The target is the Peptidase M48 domain-containing protein, and the binder is a minibinder of 89 residues.

Target sequence: MTEDIEVSRHHAVRFPGISPRAYEHPVDRGALATLRAVPGFAQVVKAVSGFYNERGERLMALASSIRVGPKQYPELDRLRHECAETLDLPAVPNVFVYQDPRVQASAVGMDEPFIRISTGLVELMGHESLRFVLGHEMGHVLSGHTVYRTIMVRLISLQMSLSWTPVSALGIRAIIAALREWYRKAELSCDRAGLLCGQDPTAALRAQIQIAGGVDPSRIDIPSFLQQAAEYESVEDIRDSFLKLKFVETETHPFAVVRAAQLQKWAASEEYRAILAGDYPRRDDDAPTSDWKDDLKSAAKSYKDSWSTSADPLTKVFSDVGEAVSSTAGKVWNKFGNGSGNGNGSGNGSGSGSGSGE
Starting binder: SLDSLSPEDKKKLSEEFLKAIDKFIESLDEIEEKSGDGFDDDSLDALEKARQSFFEDSVKVFDKYGGSPEEAVKVYFDAMSSMFEEAAR

The two are predicted to dock like this:
Amino acid sequence: MTEDIEVSRHHAVRFPGISPRAYEHPVDRGALATLRAVPGFAQVVKAVSGFYNERGERLMALASSIRVGPKQYPELDRLRHECAETLDLPAVPNVFVYQDPRVQASAVGMDEPFIRISTGLVELMGHESLRFVLGHEMGHVLSGHTVYRTIMVRLISLQMSLSWTPVSALGIRAIIAALREWYRKAELSCDRAGLLCGQDPTAALRAQIQIAGGVDPSRIDIPSFLQQAAEYESVEDIRDSFLKLKFVETETHPFAVVRAAQLQKWAASEEYRAILAGDYPRRDDDAPTSDWKDDLKSAAKSYKDSWSTSADPLTKVFSDVGEAVSSTAGKVWNKFGNGSGNGNGSGNGSGSGSGSGE
Amino acid sequence: SLDSLSPEDKKKLSEEFLKAIDKFIESLDEIEEKSGDGFDDDSLDALEKARQSFFEDSVKVFDKYGGSPEEAVKVYFDAMSSMFEEAAR
Repeated sequence: MTEDIEVSRHHAVRFPGISPRAYEHPVDRGALATLRAVPGFAQVVKAVSGFYNERGERLMALASSIRVGPKQYPELDRLRHECAETLDLPAVPNVFVYQDPRVQASAVGMDEPFIRISTGLVELMGHESLRFVLGHEMGHVLSGHTVYRTIMVRLISLQMSLSWTPVSALGIRAIIAALREWYRKAELSCDRAGLLCGQDPTAALRAQIQIAGGVDPSRIDIPSFLQQAAEYESVEDIRDSFLKLKFVETETHPFAVVRAAQLQKWAASEEYRAILAGDYPRRDDDAPTSDWKDDLKSAAKSYKDSWSTSADPLTKVFSDVGEAVSSTAGKVWNKFGNGSGNGNGSGNGSGSGSGSGE
Repeated sequence: SLDSLSPEDKKKLSEEFLKAIDKFIESLDEIEEKSGDGFDDDSLDALEKARQSFFEDSVKVFDKYGGSPEEAVKVYFDAMSSMFEEAAR
């Protein structure tokens, strides 16, 4: 225990046995089960899986990329092992560096997922931001997301030629929409996994900004970016809520401002601090509770009551805005964001529609 | 697209969606009545079918008012995620 802390000044607390439920965003919990219940989903998964060549993609990675190891990108190889140990992955995923000036990373594959990172990302990001990115991708591996992401990408590319599909055109549109909605939620969860690996909210925010803009962090004013995020989240007009949906409908990833706001809110939470203290769900304890029927029925009745008593429940659903974290993000940033790096949780991603400030 | 709906039509859509929620709750009641064991295969299959029916009802309600499948999926995901999160505590 003490030796692990002293080996790395940036070494994170490790989480043996951690369940994906520990870092799943609330909107992601049950999202995969919800996706699987979409009619025709299993048949579409089977059909699309027949077009996917995982062996070919792995062979192409071996042929055209640099596999990270003790003698090739050794700094990245250390991060690869540290992130896998922090999240207690059963196998350490291969990581490949490929030539691309864009800032990109992904977890790829169905049965044996691996991680791809562009040279543009490796050259742009500092050590702790790279840790965040690897931790994010390993979150996808640990959560089993890569299968459904691969299906989503293939299905979107194939939708123009739907005569081969076992479901109707309306059914395919619904399945694609469900996959996109699910994956956007999964991205929020894996940002949390990345933060658990680095335990540095400032480095996580820097990485998220760089992915969004591909620029040097010195050219970004973090208080201004957080104000931008707060402005986006504070929009409550019904026309603007539907506009937000139209923009998001075609995207497989949440917008960078949403990701940053949500992650910084979680970093400031007692939930995050509890995980760091060793209080987190374990994967051996992932069995359903004995009261699921009563609990689910009670939750469904509560949702019905919430819907029926709301003045405009449709606008509430289509808004990206959760409860805005007020201007306290600036206060938390000043307390922890001055290059400390040791602080847990920062509410830097909060949104505010108020002009009052504090 | 739902953004052009009159307040009257939005209210009607919301009321019809409430009926879909009620039907889902009735399905949960039936599952509870048939089984005492929370995790037997028959109960889980029934839950899966209940969710499939709720999804289909959601698409039908939204289509009736000119809503897209994407809009119906958003509302369906919101309902299911809220219910499962609350149930999981």

Everything below about structure or binding is a computed prediction; nothing was measured.

The first variant carried p.Lys74Ser, in helix 3 of the binder. In the starting design, which was the first reference, Lys74 formed a salt bridge with the target's Glu181, sat close to the like-charged Lys185 and touched Phe318. The binder bearing p.Lys74Ser was predicted to underperform the reference, which stayed as it was. The model gave no reliable placement for Ser74, so its new contacts can't be read. Serine has no charge to offer Glu181, which may be the cost.

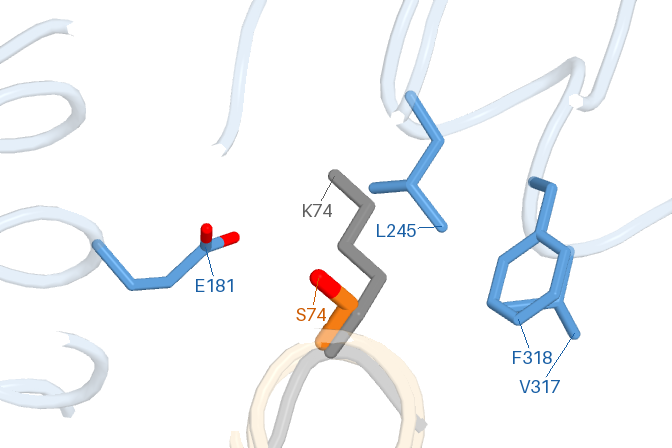
Close-up of p.Lys74Ser, with the old side chain gray, the new one orange and the target's Glu181, Leu245, Val317 and Phe318 in blue. Dashes in these pictures mark polar contacts in a single prediction; some don't hold up in repeat predictions, and the text doesn't count them.

Next came p.Ile21Met/p.Asp37Leu. Ile21, in helix 1, lay against the target's Tyr303, Lys304 and Trp307, while Asp37, in a loop, made a hydrogen bond to Lys293 through its backbone. Probably, p.Ile21Met/p.Asp37Leu left the binder binding the target less tightly, by the model's estimate, and neither mutation was kept. Met21 held all three of its predecessor's contacts. Leu37 touched Asp294 instead, and the backbone bond to Lys293 was gone, as was a separate one from the binder's Ser35. Weaker polar contact with Lys293 is a plausible reason, though the two mutations were not separated.

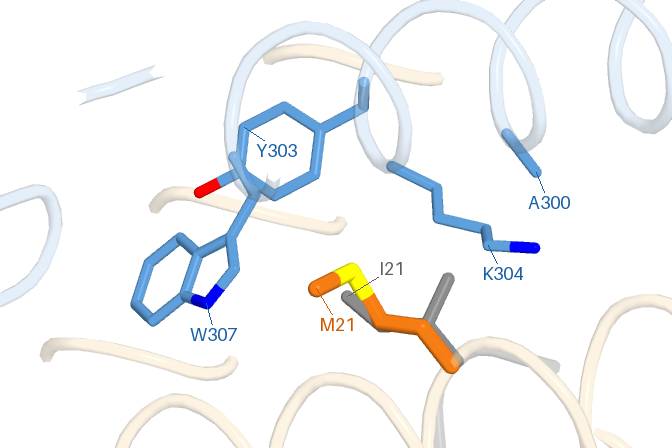
Close-up of p.Ile21Met, showing the target's Ala300, Tyr303, Lys304 and Trp307.

The following variant was p.Asp3Gln/p.Asp78Val. Asp3, in the N-terminal loop, touched the target's Phe242 and formed a salt bridge with Lys246. Asp78, in helix 3, hydrogen-bonded to Tyr303 and touched Val317. Versus the reference, p.Asp3Gln/p.Asp78Val was predicted to bind far worse, and the reference was unchanged. Neither new side chain could be placed with confidence. Both mutations removed a negative charge, which probably mattered, but the pair doesn't show where.

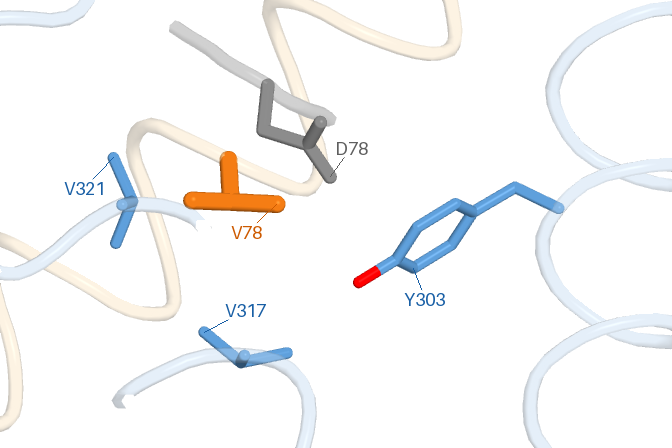
Close-up of p.Asp78Val, showing the target's Tyr303, Val317 and Val321.

Then p.Phe55Gln/p.Arg89Tyr was tried. Phe55, in helix 2, rested on the target's Val38 and Pro39; Arg89, at the C-terminal end, had no steady contact. The p.Phe55Gln/p.Arg89Tyr change seemed to hurt badly in the predictions, so it was dropped. The modelled positions of Gln55 and Tyr89 were too uncertain to interpret. A likely factor is the swap of a large aromatic for a polar side chain against a nonpolar patch.

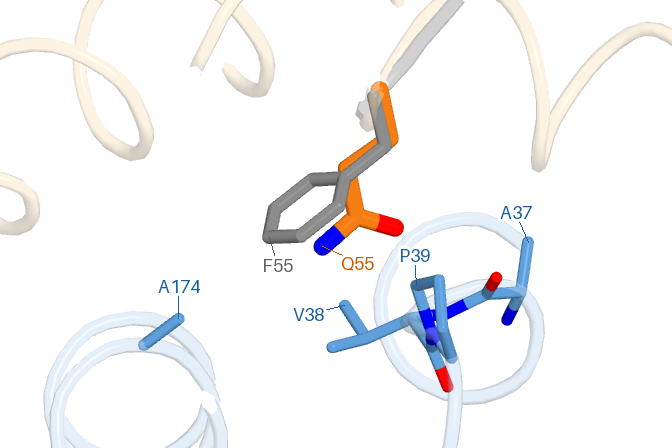
Close-up of p.Phe55Gln, with the variant laid onto the earlier design's pose and the target's Ala37, Val38, Pro39 and Ala174 shown.

p.Arg51Met was made alone. Arg51, in helix 2, touched the target's Ala33. Affinity annotation (p.Arg51Met): predicted improvement over the reference. Met51 became part of the new reference. It reached Thr34 and Ala37 in the model, and an uncharged, flexible side chain probably suits these small residues better than arginine does.

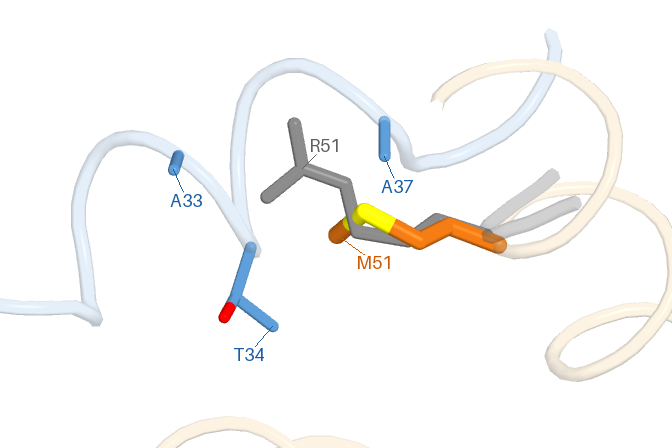
Close-up of p.Arg51Met, showing the target's Ala33, Thr34 and Ala37.

On that background came p.Glu16Ser/p.Phe77Asp. Glu16, in helix 1, had no steady contact with the target. Phe77, in helix 3, was surrounded by the target's Ala31, Thr34, Leu35, Ala178, Glu181 and Trp182. The binder bearing p.Glu16Ser/p.Phe77Asp was predicted to underperform the reference by a wide margin, and the mutations were discarded. No trustworthy placement came out for either new residue. Putting a small, charged side chain where a large aromatic had filled a mostly nonpolar pocket is the likeliest problem.

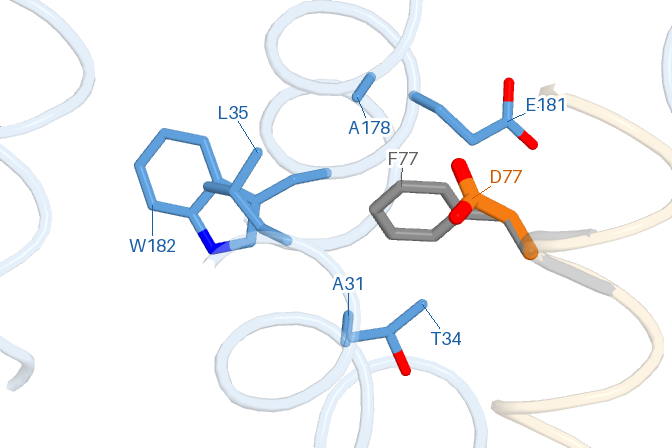
Close-up of p.Phe77Asp, with the variant laid onto the earlier design's pose and the target's Ala31, Thr34, Leu35, Ala178, Glu181 and Trp182 shown.

Another pair in helix 3 was p.Pro69Lys/p.Glu86Arg. Pro69 touched the target's Arg173 and Ala174, and Glu86 touched Ala299. Probably, p.Pro69Lys/p.Glu86Arg left the binder binding the target less tightly, going by the prediction, and the reference stood. Arg86 actually gained contacts, with Ser302 (including hydrogen bonds) and Tyr303. Lys69, however, touched only Leu170, and the salt bridge between the binder's Lys10 and the target's Asp312 disappeared. A positive charge introduced near Arg173 may have been unfavorable.

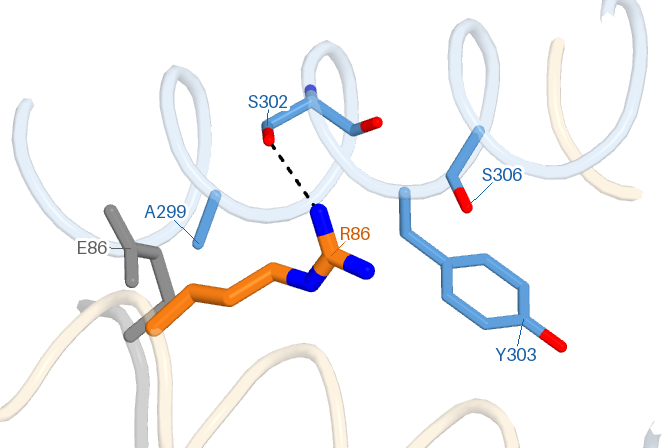
Close-up of p.Glu86Arg, showing the target's Ala299, Ser302, Tyr303 and Ser306.

Position 69 was then tested by itself with p.Pro69Trp, starting from the same proline contacts with Arg173 and Ala174. Versus the reference, p.Pro69Trp was predicted to bind worse, and Pro69 remained. Trp69 touched Leu170 and Ala174 but no longer Arg173. Elsewhere, Asp3 lost its contacts with Arg239 and Phe242, and Lys10 again lost its salt bridge with Asp312. Tryptophan may simply be too bulky here.

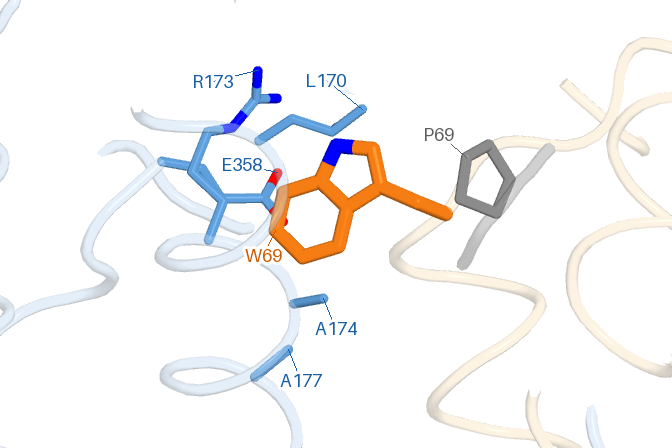
Close-up of p.Pro69Trp, showing the target's Leu170, Arg173, Ala174, Ala177 and Glu358.

p.Asp3Leu/p.Lys74Ser brought back an earlier mutation with a new partner. In the reference, Asp3 now touched the target's Arg239 and Phe242, while Lys74 kept its salt bridge with Glu181, its proximity to Lys185, and contacts with Val317 and Phe318. The p.Asp3Leu/p.Lys74Ser change seemed to help, according to the model, and both mutations were carried forward. Leu3 kept the same two contacts; Ser74 hydrogen-bonded to Glu181 and touched Val321. Leucine's nonpolar side chain may suit Phe242 better. Since p.Lys74Ser alone had been predicted to hurt in the starting design, its effect may depend on what surrounds it, and this pair can't assign the credit.

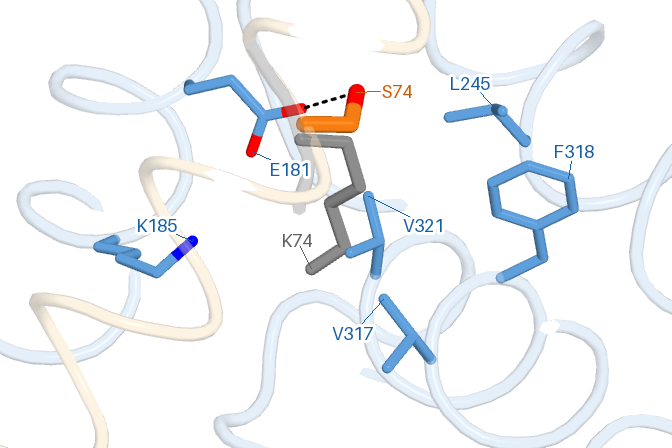
Close-up of p.Lys74Ser, showing the target's Glu181, Lys185, Leu245, Val317, Phe318 and Val321.

p.Asp29Asn was another single mutation, in helix 1, where Asp29 formed a salt bridge with the target's Lys297. Affinity annotation (p.Asp29Asn): predicted decline from the reference. Asp29 was retained. Asn29 still hydrogen-bonded to Lys297, but without the negative charge that complements a lysine, which is the probable reason.

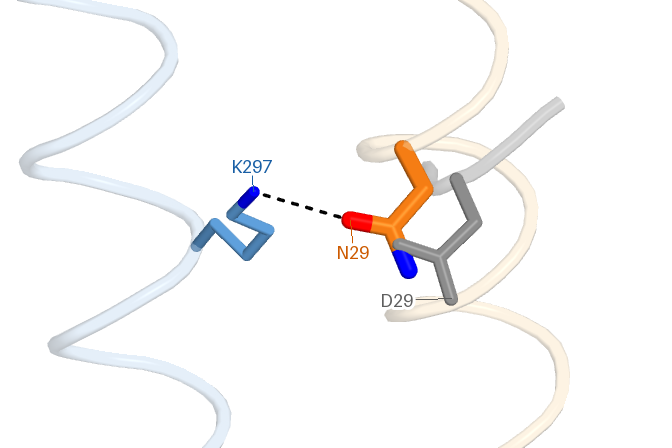
Close-up of p.Asp29Asn, showing the target's Lys297.

The variant after that was p.Leu28Phe/p.Asp78Pro. Leu28, in helix 1, lay on the target's Leu296 and Lys297. Asp78 touched Val317, and its side chain hydrogen-bonded to the backbone of Ser327. The binder bearing p.Leu28Phe/p.Asp78Pro was predicted to underperform the reference, which was left alone. Phe28 kept both of leucine's contacts, whereas Pro78 made only a marginal one, with Glu181. Proline's side chain can't replace the aspartate's hydrogen bond, a plausible cause, although the mutations were tested only together.

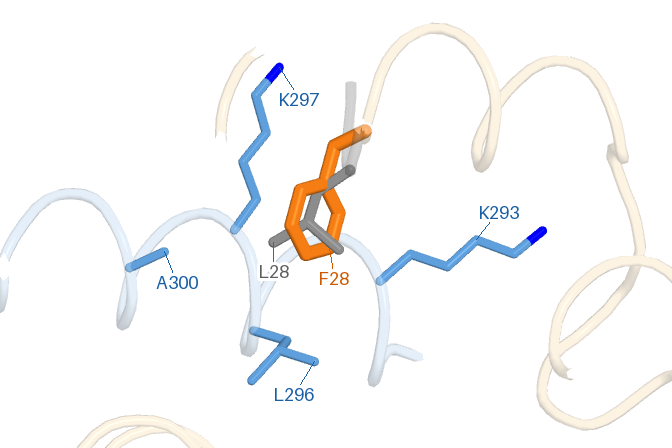
Close-up of p.Leu28Phe, showing the target's Lys293, Leu296, Lys297 and Ala300.

p.Ser81Thr was tested alone in helix 3, where Ser81 touched the target's Val27. Probably, p.Ser81Thr left the binder binding the target more tightly, in the model's view, and Thr81 joined the reference. It touched Ala31 and Lys185 instead of Val27. Threonine's slightly larger side chain, still with its hydroxyl, may fill this spot better.

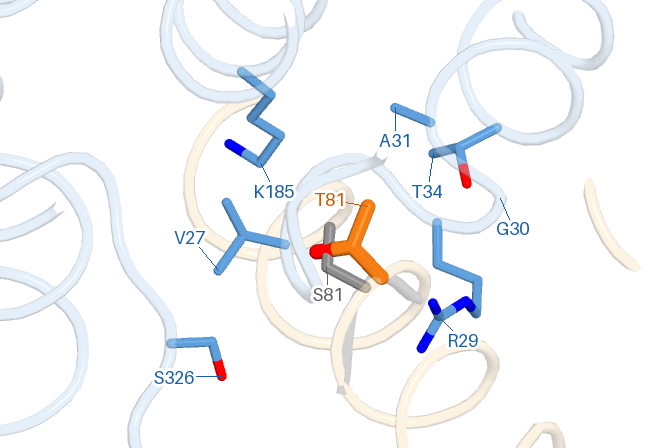
Close-up of p.Ser81Thr, showing the target's Val27, Arg29, Gly30, Ala31, Thr34, Lys185 and Ser326.

p.Glu48Leu, also single, was in helix 2, where Glu48 touched the target's Ala37. Versus the reference, p.Glu48Leu was predicted to bind far worse, so Glu48 stayed. Leu48 still touched Ala37. Some distant contacts vanished, including Leu2 with Phe318 and Phe62 with Leu314, but the contacts don't account for so large a drop.

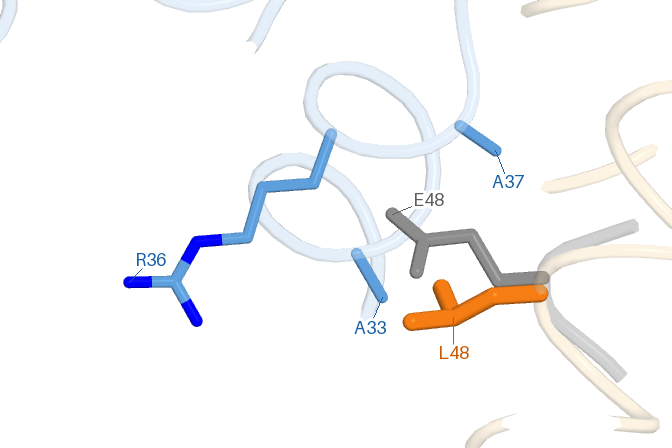
Close-up of p.Glu48Leu, showing the target's Ala33, Arg36 and Ala37.

With p.Pro69Val/p.Met83Ile, two helix 3 positions changed. Pro69 now touched only the target's Arg173, and Met83 lay against Ala299, Ala300 and Tyr303. The p.Pro69Val/p.Met83Ile change seemed to help, again by prediction, and both mutations entered the reference. Val69 touched Leu170, Arg173 and Ala174; Ile83 kept methionine's contacts and added Leu296. More nonpolar contact is a reasonable explanation, with the credit shared.

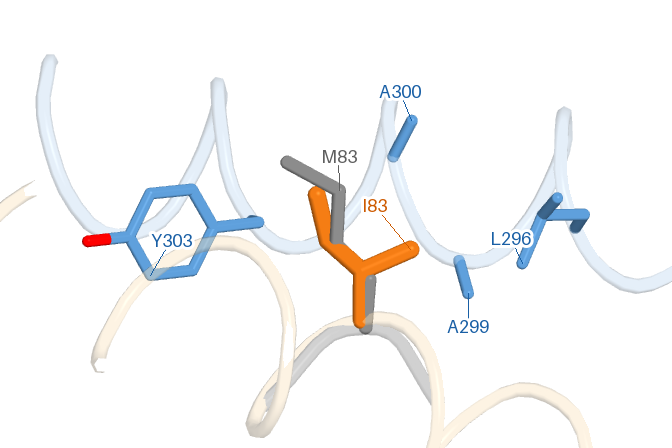
Close-up of p.Met83Ile, showing the target's Leu296, Ala299, Ala300 and Tyr303.

That variant was the best overall, predicted to bind far better than the starting design. It carried p.Asp3Leu/p.Arg51Met/p.Pro69Val/p.Lys74Ser/p.Ser81Thr/p.Met83Ile.

Best design: SLLSLSPEDKKKLSEEFLKAIDKFIESLDEIEEKSGDGFDDDSLDALEKAMQSFFEDSVKVFDKYGGSVEEAVSVYFDAMTSIFEEAAR

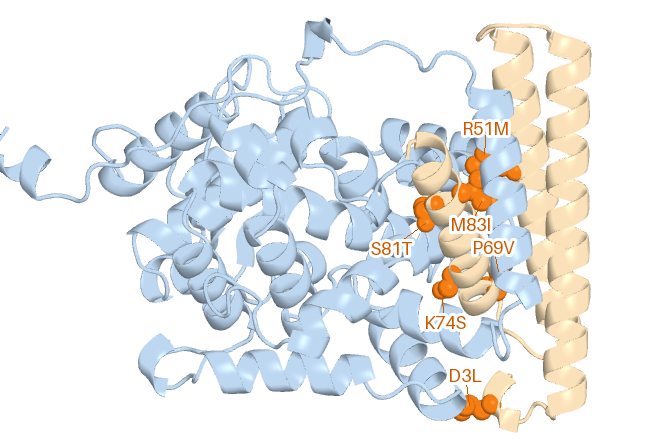
The whole final complex, with the target pale blue, the binder pale orange and the side chains that differ from the start as orange spheres.

So what does this target want from a binder? The predictions favor a helix 3 that presents a large aromatic at position 77 to the pocket around Ala31, Leu35 and Trp182, with threonine at 81. They also favor a modest nonpolar residue at 69: valine was in a winning pair, while tryptophan alone and lysine in a pair both fell. Isoleucine at 83 looked good, but only alongside Val69. Aspartate seems worth keeping at 78, since both replacements fell, though each had a partner.

In helix 2, the predictions favor methionine over arginine at 51, an aromatic at 55 against Val38 and Pro39, and glutamate at 48, for reasons the contacts leave open. In helix 1, they favor a true negative charge at 29 facing Lys297, and nonpolar side chains at 21 and 28 near Trp307 and Leu296. Leucine at 3 and serine at 74 worked as a pair; serine at 74 alone, in the earlier background, did not. The main things to avoid are polar or charged replacements for the buried aromatics, and losing the acids that face the target's lysines.